The target is an archaeal ubiquitin-like domain-containing protein.

Target sequence: MGSEFNITVIVSSSSKEVTLAVTDSNSVNSIMETLVETLHLSQKYVLTDDSNRILSGSLTCSDCGFHEGSKLLLIPDPTGGFYS

Starting binder sequence: SEEEEVYEIEVDVDEVDRLVEIIRRILRRYGIPLSDRLFENIEALRREAEDEEREVIIIIPRDGGRNRIILRFRNGRIRVRIIIRRRRREEEQ

Co-folded model of the target and the binder:
């Protein structure tokens, strides 16, 4: 039942901002899959919060404490992997 | 396995009411409820896009983020792509 709220993801390589409407139950993996598909990402990226912590894909928006207006950063995975 | 259906709609930026109604009708065919915030989200993005082009992704949250509404504001127009993802048809009851 959760309410939708908007979050902003900044893609570090391009400074492009993408707005997503999510709920508490959406997972970081779901967000990442959507971004990979829409932006055609070929490199492995990780999502970081405003404290520069890398977020585990299994966490939900609720687990991460995201709220209306939260800003996230999508950065290349420091381990250098590619999506397979 | 997953089956994907795609709908594309384009309207003038001043026809947001019509756009929201079309989106609602498409989603109703699949039993997907739409939040009350869709109109507000589109209006907020329209105001931000007055002098620039914007690309926005909206995940429809009640389906775990499997369905997508993607809006693009360009040249006084809103282009919408709706992606509906469902399980394979051979799993019909």
């Amino acid at each position: 039942m959760g309410s939708e709220f908007n979050i902003t993801v900044i893609v570090s390589s391009s400074s492009k901002e993408v707005t997503l409407a999510v709920t508490d139950s959406n997972s970081v993996n779901s967000i990442m899959e959507t971004l990979v598909e829409t932006l055609h990402l070929s490199q492995k990226y990780v999502l970081t919060d405003d404290s520069n912590r890398i977020l585990s894909g299994s966490l939900t928006c609720s687990d991460c404490g995201f709220h209306e207006g939260s800003k996230l950063l999508l950065i290349p995975d420091p381990t250098g992997g590619f999506y397979s | 396995s997953e089956e994907e259906e795609v709908y594309e709609i384009e309207v003038d930026v001043d026809e947001v009411d019509r756009l929201v109604e079309i989106i609602r009708r498409i989603l109703r065919r699949y039993g997907i409820p739409l939040s009350d915030r869709l109109f507000e989200n589109i209006e907020a993005l329209r105001r931000e896009a007055e002098d620039e082009e914007r690309e926005v992704i909206i995940i429809i949250p009640r389906d775990g983020g499997r369905n997508r509404i993607i809006l693009r504001f360009r040249n006084g127009r809103i282009r919408v792509r709706i992606i509906i993802r469902r399980r394979r048809r051979e799993e019909e009851q």

Nothing here has been measured in an assay: every structure and every effect on binding is a model's prediction.

## Variant 1: Ile58Leu

Problem: Ile58, in the binder's second strand, only grazes target Thr19 and Ala21. Is Ile58Leu expected to increase affinity for the target?

Solution: No; affinity is expected to stay about the same. The variant's placement on the target is uncertain, so its contacts offer no explanation. The starting design remains the incumbent, the best design so far.

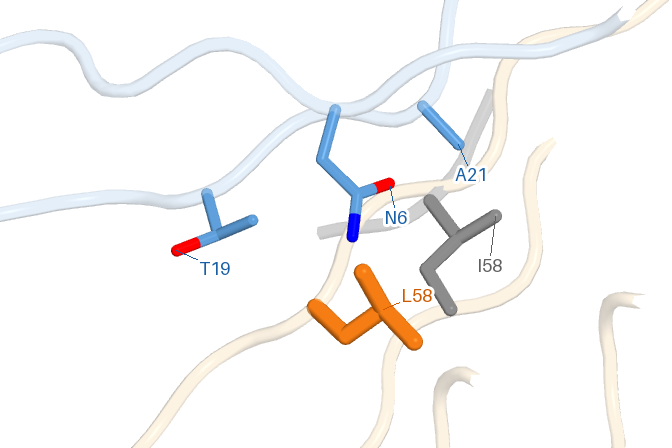
Ile58Leu overlaid on the earlier design's pose, with the old side chain gray, the new one orange, and target Asn6, Thr19 and Ala21 blue. These views use one predicted model apiece and draw its polar contacts as dashes; the text follows the consensus of the predictions, so the two can differ.

## Variant 2: Arg68Gln

Problem: Arg68, in the binder's third strand, lies against target Thr34 and hydrogen-bonds to it. What is the net effect of Arg68Gln on binding?

Solution: A net loss is predicted, and the incumbent stays. No reliable binding arrangement emerges. Glutamine can form hydrogen bonds, but may lack the reach or positive charge useful here.

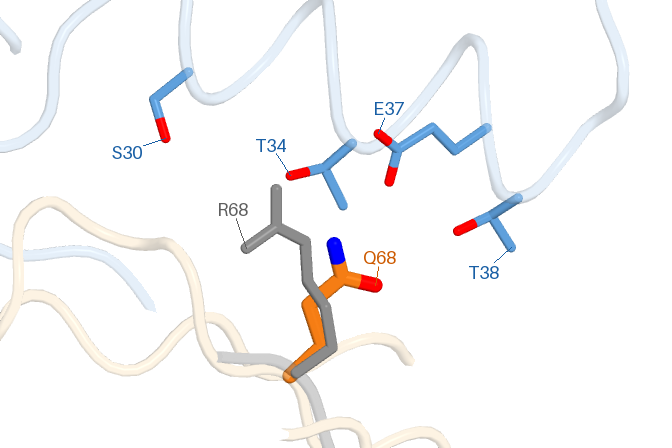
Arg68Gln overlaid on the earlier pose, with target Ser30, Thr34, Glu37 and Thr38.

## Variant 3: Arg54Met

Problem: Arg54 sits in a binder loop and has no lasting contact with the target. Would Arg54Met hurt how this binder sticks?

Solution: Yes, it's predicted to hurt, so arginine stays. The modelled complex is uncertain, and no lost contact of Arg54 explains the result.

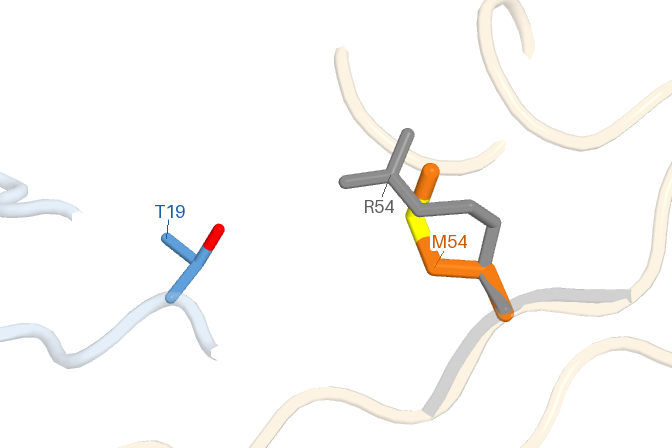
Arg54Met overlaid on the earlier pose, with target Thr19.

## Variant 4: Ile57Val

Problem: Ile57, in the binder's second strand, rests against target Val18 and Thr38 and makes a backbone hydrogen bond with Thr19. Is Ile57Val expected to increase affinity?

Solution: No; a decrease is expected, and the change is dropped. The variant cannot be placed with confidence. Valine is one carbon smaller and may fill the space beside target Val18 less well.

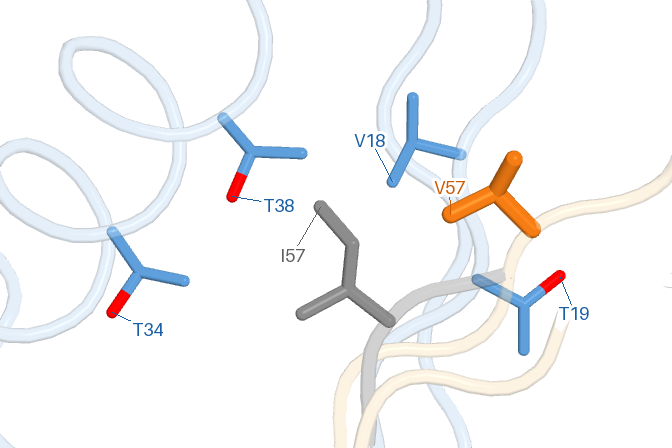
Ile57Val overlaid on the earlier pose, with target Val18, Thr19, Thr34 and Thr38.

## Variant 5: Asn41Leu

Problem: Asn41, in the binder's second helix, hydrogen-bonds to target Asn6. What is the net effect of altering the incumbent with Asn41Leu?

Solution: A net loss in predicted binding, so asparagine stays. The new contacts are uncertain, but leucine's side chain cannot form that hydrogen bond and probably suits this polar spot poorly.

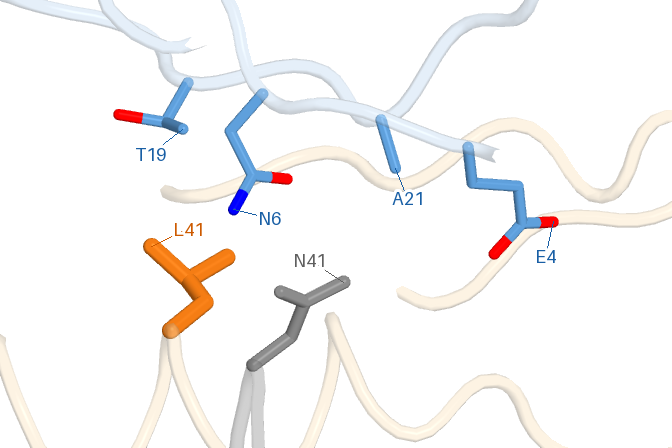
Asn41Leu, with target Glu4, Asn6, Thr19 and Ala21.

## Variant 6: Ile22Arg

Problem: Ile22, in the binder's first helix, makes no consistent target contact. Would Ile22Arg hurt binding?

Solution: No, it's actually predicted to help, and this variant becomes the incumbent. Arg22 makes no consistent target contact either, so the benefit is unexplained and may be indirect, through the binder's own fold or charge.

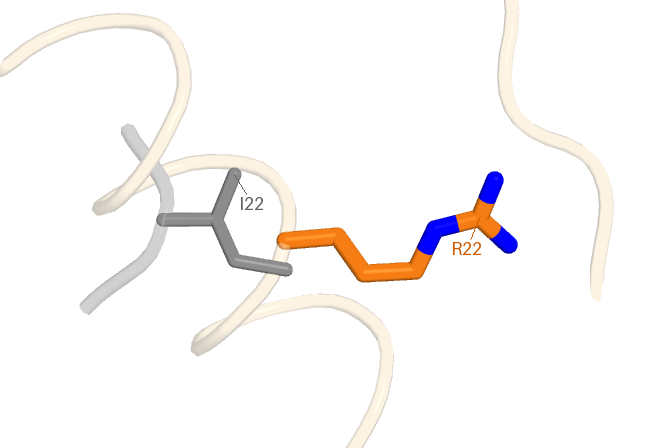
Ile22Arg, with no target residue near enough to draw.

## Variant 7: Arg68Met

Problem: In the new incumbent, binder Arg68 lies against target Thr34 and forms a salt bridge with Glu37. Is Arg68Met expected to increase affinity?

Solution: No; a large decrease is expected, and Arg68 stays. The model finds no dependable fit. Methionine keeps a long, flexible chain but has no charge, which suggests that packing alone is not enough here.

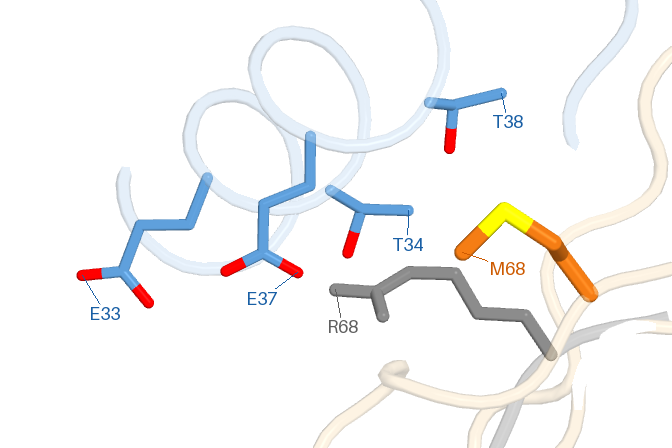
Arg68Met, with target Glu33, Thr34, Glu37 and Thr38.

## Variant 8: Pro61His

Problem: Pro61, in the binder's second strand, just brushes target Glu4. What is the net effect of Pro61His on binding?

Solution: No net effect is predicted, and the incumbent stands. His61 makes a backbone hydrogen bond with target Ala21, contacts Val22, Asn26, Ser30 and Thr34, and hydrogen-bonds to Thr34. Binder Arg72 also gains a hydrogen bond to the backbone of target Thr38. The cost of partly burying a polar ring may cancel these gains.

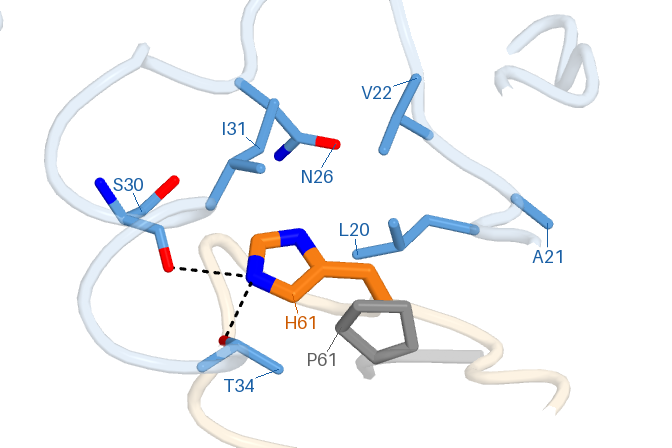
Pro61His, with target Ala21, Val22, Asn26, Ser30 and Thr34 among the residues drawn.

## Variant 9: Arg68Asn

Problem: Binder Arg68 still touches target Thr34 and pairs with Glu37. Would Arg68Asn hurt how the binder sticks?

Solution: Yes, it's predicted to hurt, and the change is discarded. The binding geometry is again unresolved. Glutamine, methionine and asparagine all give up charge and reach, which likely matter beside the target's acidic helix.

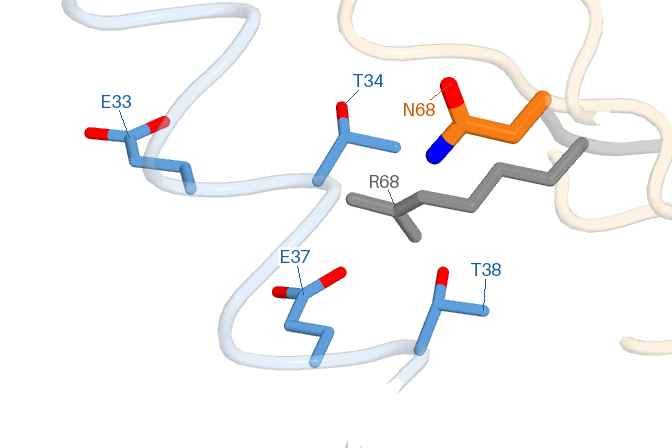
Arg68Asn, with target Glu33, Thr34, Glu37 and Thr38.

## Variant 10: Pro61Leu

Problem: Binder Pro61 has only its glancing contact with target Glu4. Is Pro61Leu expected to increase affinity?

Solution: Yes, an increase is expected, and Pro61Leu joins Ile22Arg in the incumbent. Leu61 makes a backbone hydrogen bond with target Ala21 and nestles against Val22, Asn26, Ile31 and Thr34. Binder Arg68 gains a salt bridge to target Glu33, and binder Arg72 a hydrogen bond to the backbone of target Thr38. Meanwhile, binder Ile70 leaves target Thr38, and binder Arg85 loses its salt bridge to target Glu37.

Proline lacks the backbone NH used in strand pairing. Histidine also supplies that group, so leucine's advantage probably comes from a nonpolar side chain that better suits target Val22 and Ile31.

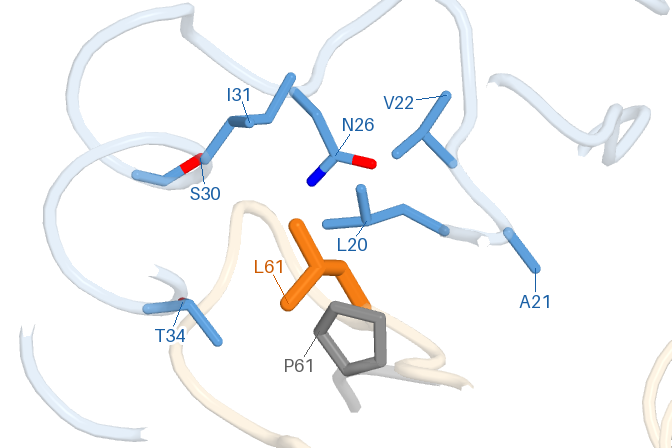
Pro61Leu, with target Ala21, Val22, Asn26, Ile31 and Thr34 among the residues drawn.

## Variant 11: Asn41Glu

Problem: Binder Asn41 still hydrogen-bonds to target Asn6. What is the net effect of Asn41Glu?

Solution: A net loss in computed binding, so Asn41 remains. Glu41 keeps a hydrogen bond to target Asn6, so the contacts do not explain the loss. Taken with the leucine result, it suggests that this position prefers a small, neutral, polar side chain.

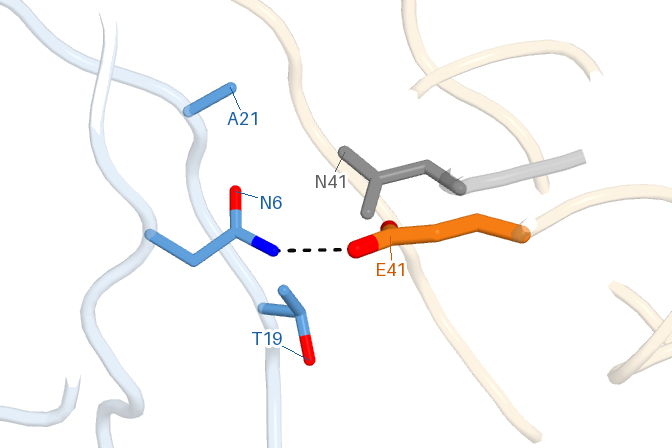
Asn41Glu, with target Asn6, Thr19 and Ala21.

## Variant 12: Arg62Asn

Problem: Arg62, in the binder's second strand, lightly touches target Met1 and Glu4. Would Arg62Asn hurt binding?

Solution: No, the model predicts no real effect, and the incumbent is kept. Asn62 has no persistent target contact. Elsewhere, binder Arg37 settles against target Ala21, while the binder's own Glu4 comes near the like-charged target Glu37. These shifts may be minor or may offset each other.

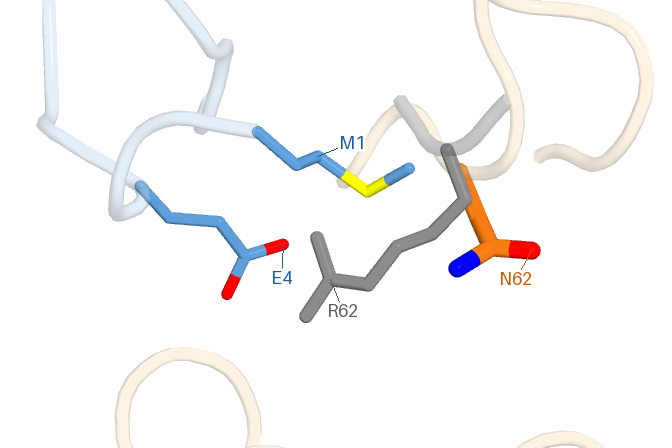
Arg62Asn, with target Met1 and Glu4.

## Variant 13: Glu2Ile

Problem: Glu2, in the binder's first strand, has no regular contact with the target. Is Glu2Ile expected to increase affinity?

Solution: No; no change is expected, and Glu2 stays. Ile2 also lies outside the interface, which probably explains why losing the charge matters little.

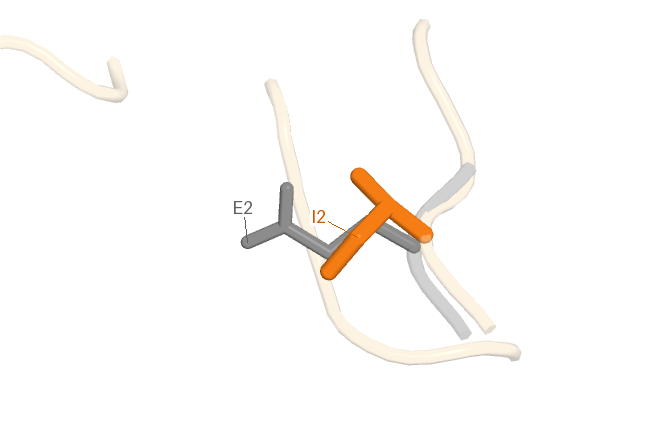
Glu2Ile, with no target residue near enough to draw.

## Variant 14: Ile58Leu

Problem: Binder Ile58 now only skims target Thr19. What is the net effect of Ile58Leu on the Ile22Arg/Pro61Leu incumbent?

Solution: A net gain in predicted binding, and the change is carried forward. Leu58 now packs against target Thr19. That may outweigh the contacts lost elsewhere: binder Arg37 with target Asn6, binder Leu61 with target Ile31, and the salt bridge from binder Arg68 to target Glu33.

The same change makes no difference in the starting design, so its value depends on context. Perhaps the strand pairing added at binder position 61 sets leucine where its shape is useful.

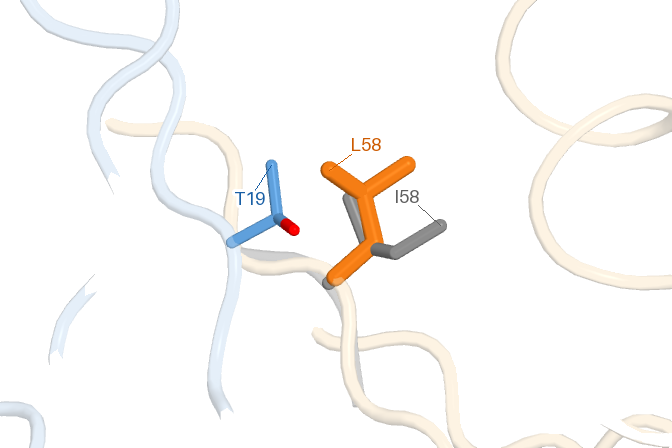
Ile58Leu, with target Thr19.

## Variant 15: Asp17Arg

Problem: Asp17, in the binder's first helix, forms no stable target contact. Would Asp17Arg hurt how the binder sticks?

Solution: No, there's no real effect predicted, and the incumbent holds. Arg17 finds no partner on the target either, so the reversed charge is probably too remote to matter.

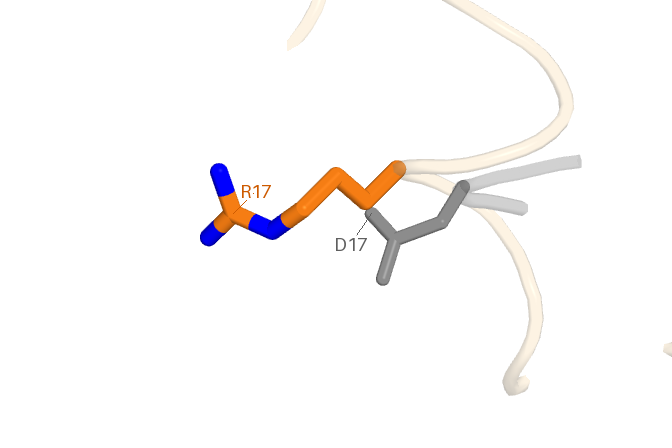
Asp17Arg, with no target residue near enough to draw.

## Variant 16: Leu45Arg

Problem: Leu45, in the binder's second helix, only just reaches target Thr19. Is Leu45Arg expected to increase affinity?

Solution: Yes, an increase is expected, and this variant becomes the incumbent. Arg45 lies against target Thr19 and forms no salt bridge with the target, so its longer reach may matter more than its charge.

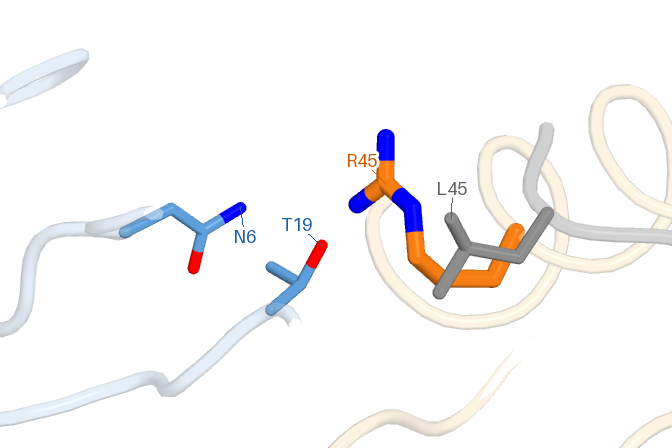
Leu45Arg, with target Asn6 and Thr19.

## What this target wants

The best design overall is Ile22Arg/Leu45Arg/Ile58Leu/Pro61Leu. It is predicted to bind far better than the start, with a confidently modelled interface.

Final binder sequence: SEEEEVYEIEVDVDEVDRLVERIRRILRRYGIPLSDRLFENIEARRREAEDEEREVILIILRDGGRNRIILRFRNGRIRVRIIIRRRRREEEQ

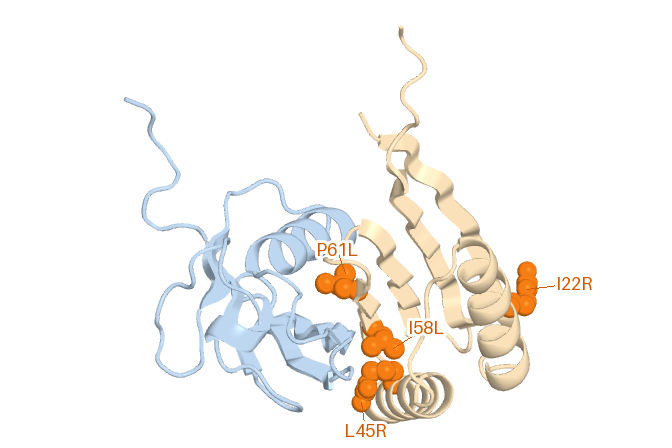
The whole final complex, with the target pale blue, the binder pale orange, and the Ile22Arg/Leu45Arg/Ile58Leu/Pro61Leu side chains as orange spheres.

The predictions favor a nonpolar binder strand whose backbone pairs with target Thr19 and Ala21 through binder Ile57, Ile59 and Leu61. Those side chains cover target Val18, Leu20, Ile31, Thr34 and Thr38, while binder Ile60 rests on target Ala21. Binder Leu58 and the long Arg45 add packing against target Thr19.

Around this strand, the predictions favor complementary polar groups, notably a long, positive Arg68 by target Thr34 and Glu37, and a neutral Asn41 facing target Asn6. The final model also has salt bridges from binder Arg37, Glu55, Arg62 and Arg85 to target Glu68, Lys16, Glu4 and Glu37, respectively, and a hydrogen bond from binder Arg72 to the backbone of target Thr38. Their individual worth is not established.

In the binder, the predictions favor keeping arginine at positions 22 and 54, although contacts do not say why, and leucine over proline or histidine at 61. They argue against shortening Ile57, making position 41 nonpolar or acidic, and above all replacing Arg68 with a shorter, uncharged side chain.